Designing a nanobody against a Hymenobacter thioredoxin domain-containing protein

The target is a thioredoxin domain-containing protein from Hymenobacter, possibly a single domain of it: MKIIDTNDEGLRTLIHDYPRVLAKFTSSNCPICELLAPPFERFALDTTYQTTAFLRLDASENPVARKMMDTKVAPFFVSYCRGQLVECDTLRTEEEVLQMLRQLQGCTDTAAVPV

The starting nanobody, numbered sequentially along the chain like the target: QVQLQESGGGLVQPGGSLRLSCAASGLTSGSNLMSWYRQAPGKERELVATTFFLSGSTQYADSVKGRFTISRDNAKNTVSLQMNSLKPEDTAVYYCNLKNFYDLDFVEYWGQGTQVTVSS

Predicted complex (target, then binder):
């Protein structure tokens, strides 16, 4: 699935349109955002994740996204299962993104995420 | 109407331990996470630890990894911070924080804080 460039309003809708959502919040002057752009695109096109929507937002133009980041810096990743927040964090490596994505894949229609 | 009440702060010697608790009341349904923040005099408030209600995942600041453990009481919306091997640098007011993400109607709540002092 192609990455969807969106904003606060779009994110609010898209987290309900797909069973799983992984959103990446970016900023200007963010070398790690650039380093993670190719693996993020590769994961989005990987058929393993075909039911997961991959979103990208510019945090500098999206006040809600900025609030979600709190004191953390870009690139900031947020995962949703059936419209509910699973996890969010600044991630610095491809392996860290893959770990968050694997956790998100545990979200199924028949299984609750452990509390 | 959401209220957060911290407890468990105090004075402790270096190398000692404390357990902080945060009781949440008035919660509504939605995506929740709870965090501990701390603020030392003259410094910015910093994130210490986070727990996510849905996944149970935990996150820690590098300065506290291996020494602090955040945990959630399954019976109630109570979150604890076990602080071991305390150092003078851990001296701060510790705040409980709740974030609720319901359809991205982001809402944030803060407790009043509890003082932790690590001094010989």
């Amino acid at each position: 699935m192609k990455i969807i460039d969106t904003n606060d309003e779009g994110l609010r809708t898209l987290i309900h349109d797909y069973p799983r959502v992984l959103a990446k919040f970016t900023s200007s002057n963010c070398p790690i955002c650039e380093l993670l752009a190719p693996p993020f695109e590769r994961f989005a096109l990987d058929t393993t994740y075909q039911t997961t929507a991959f979103l990208r937002l510019d945090a500098s133009e999206n006040p809600v996204a900025r609030k979600m980041m709190d004191t953390k810096v870009a690139p900031f990743f947020v995962s949703y299962c059936r419209g509910q927040l699973v996890e969010c964090d600044t991630l610095r490596t491809e392996e860290e993104v893959l770990q968050m994505l694997r956790q998100l894949q545990g979200c199924t229609d028949t299984a609750a995420v452990p509390v | 109407q959401v209220q957060l009440q911290e407890s468990g702060g105090g004075l402790v010697q270096p190398g000692g331990s404390l357990r902080l608790s945060c009781a949440a009341s008035g919660l509504t349904s939605g995506s929740n996470l709870m965090s501990w923040y701390r603020q030392a005099p003259g410094k910015e408030r910093e994130l210490v630890a986070t727990t996510f209600f849905l996944s149970g995942s935990t996150q820690y600041a590098d300065s506290v990894k291996g020494r602090f453990t955040i945990s959630r009481d399954n019976a109630k919306n109570t979150v604890s911070l076990q602080m071991n091997s305390l150092k003078p640098e851990d001296t701060a007011v510790y705040y409980c924080n709740l974030k609720n993400f319901y359809d991205l109607d982001f809402v944030e709540y803060w407790g009043q804080g509890t003082q932790v002092t690590v001094s010989s």

All structures and binding effects described here are computational predictions, not experimental measurements.

The first step is F101Y+D105G+E108I, all in the binder's CDR3. F101 rests on the target's M68 and L85, D105 forms a salt bridge with its R12, and E108 sits near the like charge of its D70. The variant comes out behind in the prediction and is dropped. Y101 keeps the packing and adds a hydrogen bond to the M68 backbone, and I108 removes the charge repulsion, but G105 makes no steady contact. Losing the salt bridge and loosening the loop with a glycine may outweigh those gains.

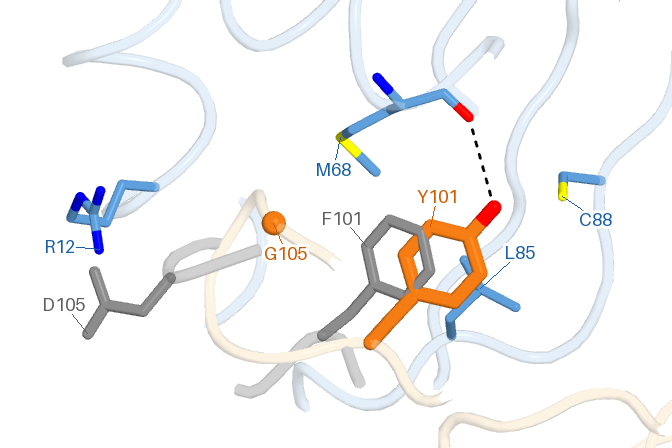
F101Y and D105G near target R12, M68, L85 and C88, with old side chains in gray, new ones in orange and target residues in blue. These views use one predicted model apiece and draw its polar contacts as dashes; the description keeps to bonds found in a majority of the models.

D103N+D105Q replaces two CDR3 acids with amides. Besides the D105 salt bridge, this involves D103, which packs and hydrogen-bonds against the target's H16 and bonds to R12 through its own backbone. Computed binding goes down, so the starting sequence remains the working design. N103 retains only the bond to H16, and Q105 finds no stable partner. Neutral amides probably suit the positive surroundings of R12 less well.

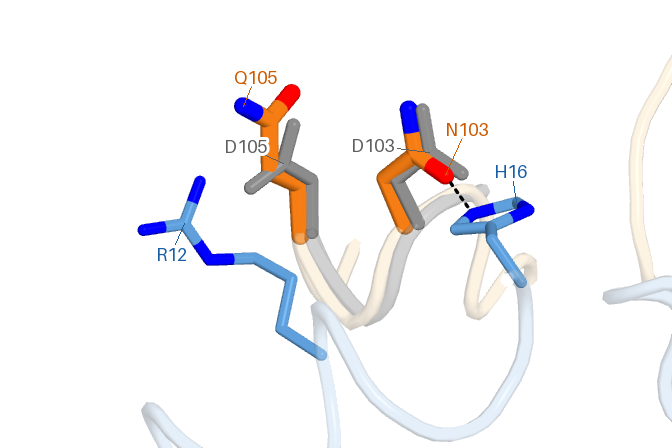
D103N and D105Q beside target R12 and H16.

F101Y+L104H pairs the tyrosine at 101 with a change to the CDR3 leucine that lies against target L11, R12, M68 and Y80. This variant is predicted to bind more tightly and becomes the working design. Y101 packs as the phenylalanine did, while H104 hydrogen-bonds to target D8 and Y80 and fits against L11, R12, V64 and A65. The new contacts point to histidine as the likelier contributor: its ring can fill this space between helices while satisfying the polar groups lining it.

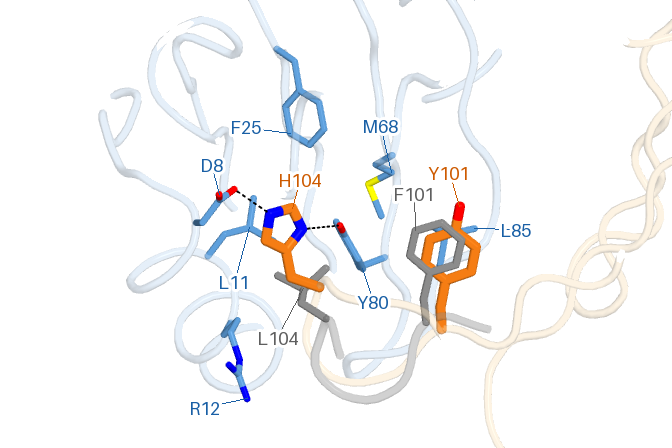
L104H and F101Y among target D8, L11, R12, M68, Y80 and L85.

D103Y+F106W brings larger aromatics into CDR3, where D103 bonds to target R12 and H16 and F106 leans on K67. The design falls far behind in the prediction and is set aside. W106 spreads over target V64, K67 and M68, but Y103 only packs on H16, with both of the aspartate's hydrogen bonds gone. Extra surface apparently cannot replace those polar contacts, and the added bulk may also strain the loop.

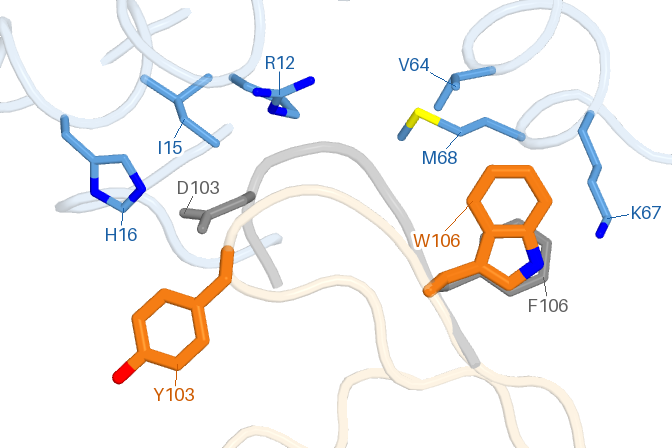
D103Y and F106W with target R12, H16, V64, K67 and M68.

The next step is F52K+F106Q. In CDR2, F52 lies across L85, E87 and C88 of a target strand, while F106 in CDR3 touches K67. Computed binding drops sharply, and neither mutation is kept. K52 gains a salt bridge to target D89 but leaves L85 and C88, and the binder's S57 loses its bonds to target E87 and Q103. Q106 adds hydrogen bonds to K67. The new polar contacts seem a poor exchange for a flat ring covering the strand.

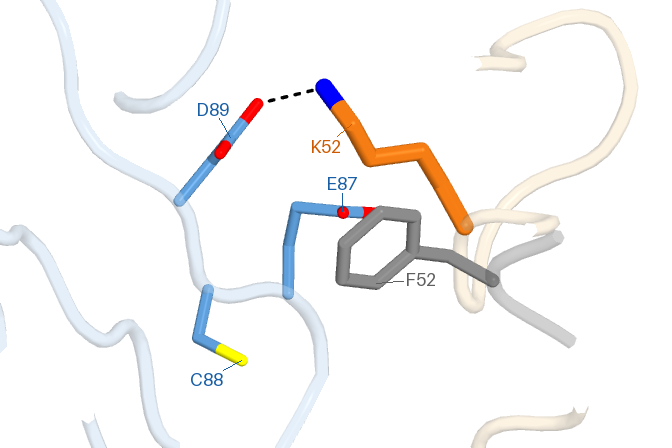
F52K near target E87, C88 and D89, with the old binder laid onto the new pose.

G30P+F52Y combines a CDR1 glycine that has no steady target contact with a small change to that same CDR2 ring. The pair is expected to reduce affinity greatly and is discarded. P30 makes no steady contact either, while Y52 packs along target L85 to C88 and hydrogen-bonds to the C88 backbone. These contacts do not explain the loss. Burying a hydroxyl could be costly, or proline could distort CDR1.

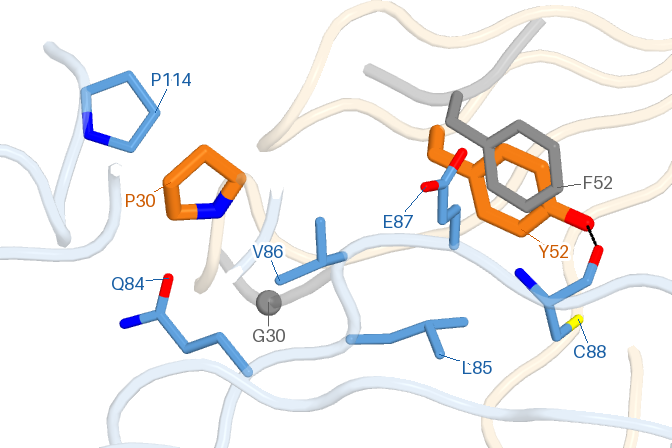
F52Y and G30P with target Q84 through C88 and P114.

L54F+D105N changes a CDR2 leucine resting on target Q84 and V86, along with D105, which in the working design packs on V64 and forms its salt bridge with K67. Predicted binding is essentially unchanged, and the working design stands. F54 extends to target C81, while N105 only grazes R12 and V64. Either a gain offsets a loss, or neither position matters much here.

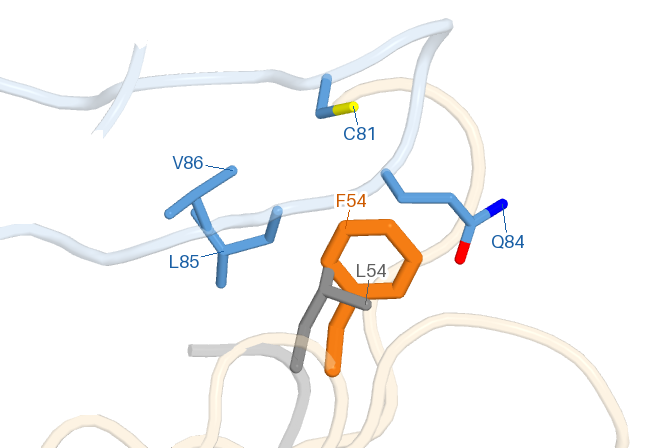
L54F against target C81, Q84, L85 and V86.

S55W+S57N alters two CDR2 serines. S55 hydrogen-bonds to the backbone of target V86, and S57 bonds to target E87 and Q103. Computed binding goes up, and both mutations enter the working design. N57 preserves the serine's bonds. W55 gives up the backbone bond but settles against the target's C81, V86, Q103, L104, G106 and C107. The indole covers a largely nonpolar patch between the strands and a helix that serine is too small to fill, which probably accounts for the gain.

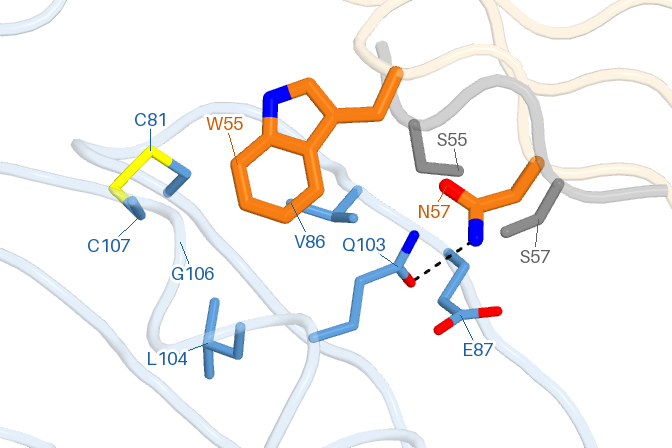
S55W and S57N with target C81, V86, E87, Q103, L104, G106 and C107.

G30P+S31L+L33I reworks CDR1. G30 brushes target V115, S31 packs on L85 and bonds to its backbone, and L33 lightly touches L85. The result is predicted to bind more weakly and is not taken forward. I33 now packs on L85, but L31 only skims Q84 and P30 has no steady contact. The lost serine bond or a stiffened loop could be responsible, and this step cannot separate them.

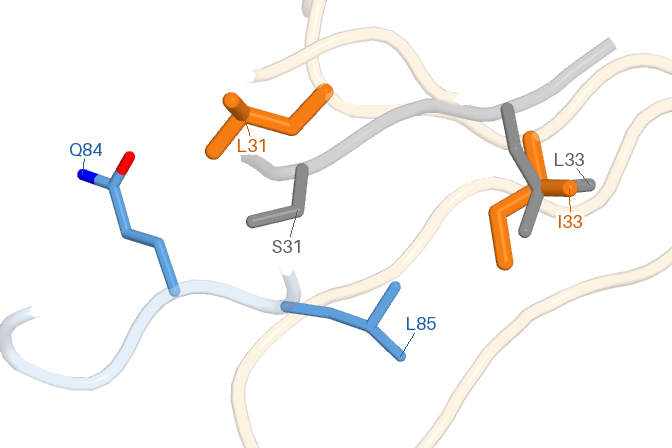
S31L and L33I near target Q84 and L85.

L33K+N57F+F106P touches all three loops. L33 is at the edge of target L85, N57 bonds to target E87 and Q103, and F106 packs on K67 and M68 while bonding to K67 through its backbone. This variant comes out far behind in the prediction and is abandoned. No reliable binding pose emerges, so there are no new contacts to read. On chemistry alone, phenylalanine cannot make the asparagine's hydrogen bonds, and proline has no backbone NH to donate.

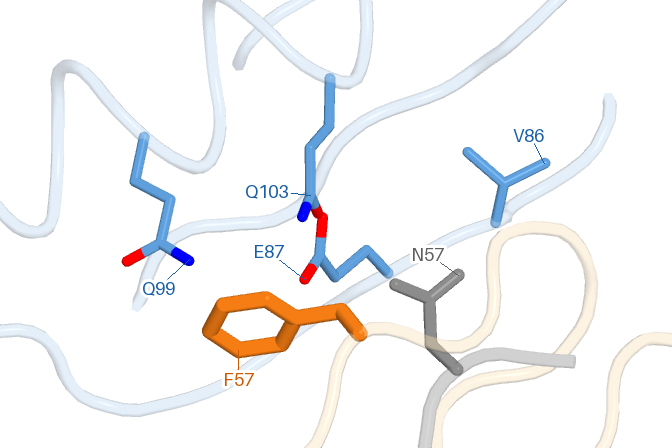
N57F with target V86, E87, Q99 and Q103.

L54R+W55S replaces the CDR2 leucine on target Q84, V86 and V113, and returns the tryptophan on the C81 and V86 patch to serine. Computed binding falls, so L54 and W55 stay. R54 still packs on Q84 and V86 and adds a hydrogen bond to Q84, whereas S55 hardly reaches the target. Uncovering the patch is the likelier cause, consistent with the earlier gain when tryptophan came in.

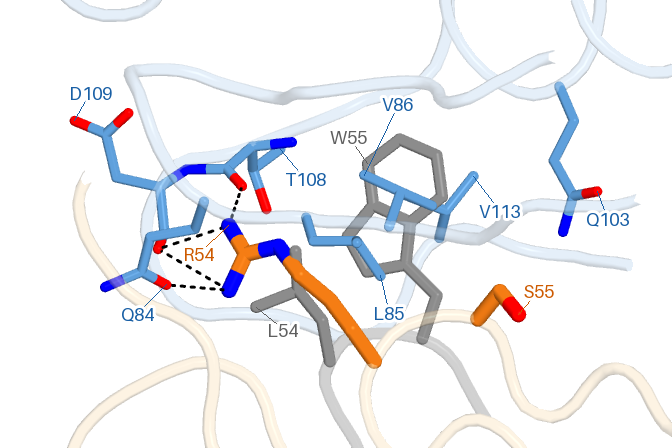
L54R and W55S near target Q84, L85, V86, Q103 and V113.

Next comes F52W+Q59R+Y101P. F52 covers target L85 through C88, Q59 in CDR2 bonds to K72 and the C88 backbone, and Y101 lies on M68 and L85. The combination is predicted to bind much more weakly and is rejected. W52 and P101 touch the same residues as their predecessors, and R59 trades its hydrogen bonds for salt bridges to target E87 and D89. The contacts look reasonable and leave so large a drop unexplained. Crowding at 52 or a proline kink in CDR3 is possible.

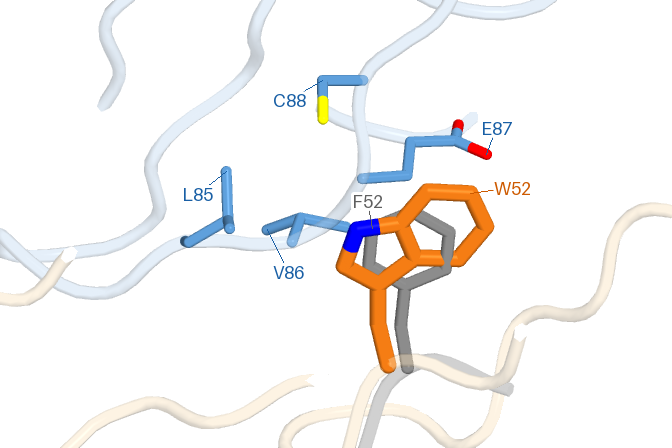
F52W over target L85, V86, E87 and C88.

G30Y+F52L+D105E changes the glycine near target V115, the ring on the L85 to C88 strand, and the aspartate paired with K67. Computed binding goes down steeply, and the working design is retained. The complex has no dependable pose, so the cause is uncertain. Still, lysine, tyrosine, tryptophan and leucine at 52 have each accompanied a large predicted loss, suggesting a close fit for phenylalanine, although none is tested alone.

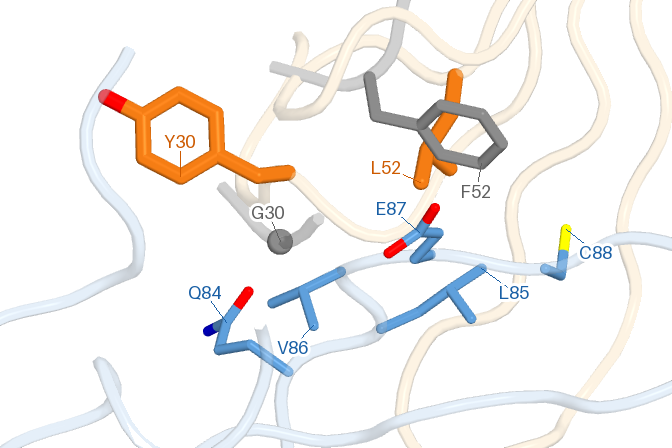
F52L and G30Y with target Q84 through C88.

S31Y+F106L replaces the CDR1 serine bonded to the target's L85 backbone and the CDR3 ring on K67 and M68. The prediction comes out about level, and the mutations are not adopted. Y31 has no steady contact, but the binder's N32 now packs on L85, and L106 still rests on K67. It appears that the serine's bond is dispensable and that a smaller nonpolar side chain can serve at 106.

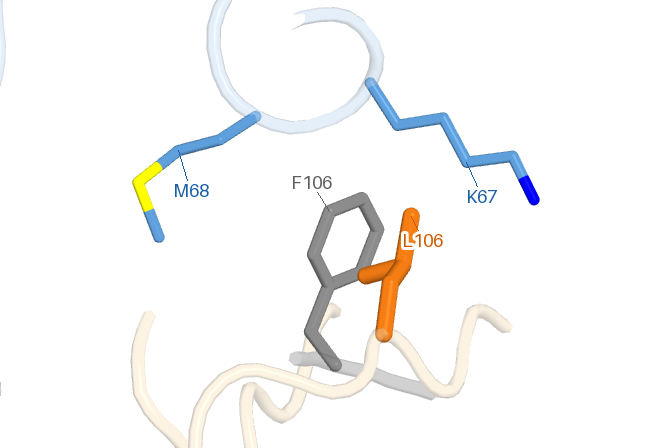
F106L beside target K67 and M68.

D103H+H104E rearranges the charges in CDR3. D103 bonds to target H16, while H104 bonds to D8 and nestles among L11, R12, F25, V64 and A65. The change is expected to reduce affinity and is left behind. H103 makes no steady contact, and E104 touches only R12. A carboxylate is probably ill suited to a partly nonpolar pocket bordered by the acidic D8, and the lost H16 bond may add to the cost.

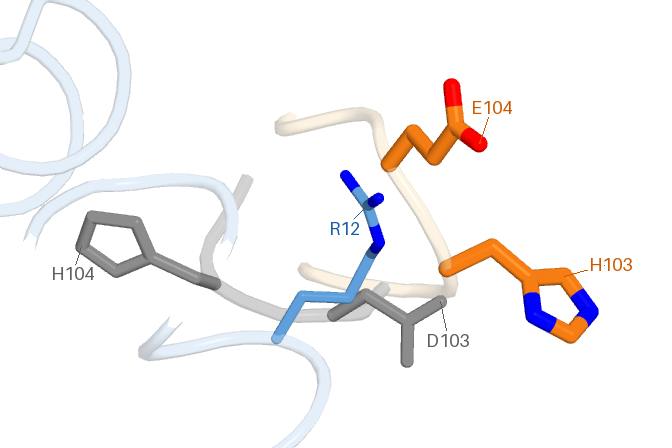
H104E and D103H near target R12, with the old binder laid onto the new pose.

S31V+L54V+Y101F makes one mutation in each loop. S31 bonds to the target's L85 backbone, L54 packs on Q84, V86 and V113, and Y101 sits on M68 and L85. This variant comes out ahead in the prediction and becomes the working design. V31 has no steady contact and V54 touches only Q84, but F101 shifts onto target V64, K67 and M68. The binder's N32 takes up L85, and D103 regains its backbone bond to R12. The loops may simply settle better, though the contacts do not single out any one mutation.

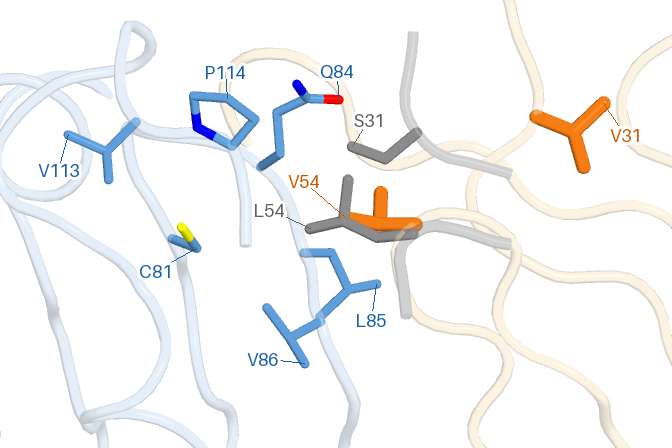
L54V and S31V near target C81, Q84, L85, V86 and V113.

That design is the best of the run. It carries S31V+L54V+S55W+S57N+L104H, has a confidently modelled interface, and is predicted to bind far more tightly than the start.

Its sequence is: QVQLQESGGGLVQPGGSLRLSCAASGLTSGVNLMSWYRQAPGKERELVATTFFVWGNTQYADSVKGRFTISRDNAKNTVSLQMNSLKPEDTAVYYCNLKNFYDHDFVEYWGQGTQVTVSS

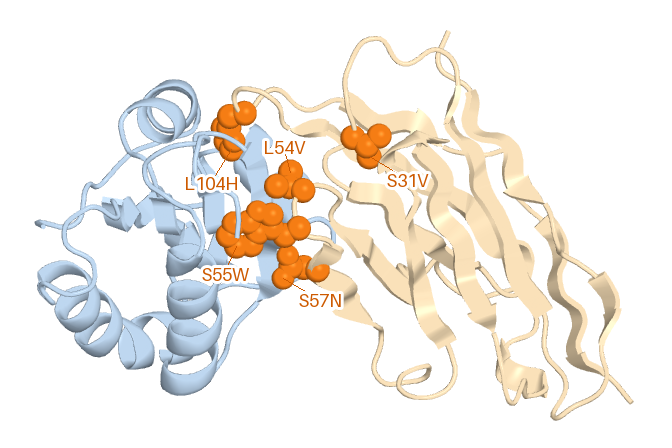
The final complex, with the target in pale blue, the binder in pale orange and side chains that differ from the start as orange spheres.

For this target, the predictions favor a CDR2 that covers the strand from Q84 to D89, with phenylalanine at binder position 52 and tryptophan at 55 filling the patch by target C81 and V86. Neutral hydrogen-bonding residues at 57 and 59 meet the target's E87, Q103, K72 and C88 backbone, and the framework's Y37 bonds to target D70. In CDR3 they favor aspartate at 103 facing target R12 and H16, histidine at 104 in the pocket by D8, an aromatic ring at 101 on M68 and a nonpolar residue at 106 on K67. Aspartate at 105 pairs with target R12 or K67, though asparagine may be tolerated, and positions 31 and 54 allow more variety.

The changes to avoid are replacing the binder's F52 or D103, shrinking W55, placing an acid at 104 and adding prolines to the loops. Each appears only in variants with weaker predicted binding, though always alongside other mutations. Extra salt bridges to the target's E87 and D89 do not rescue the designs that make them, and the predictions lean instead toward well-fitted rings with hydrogen bonds around them.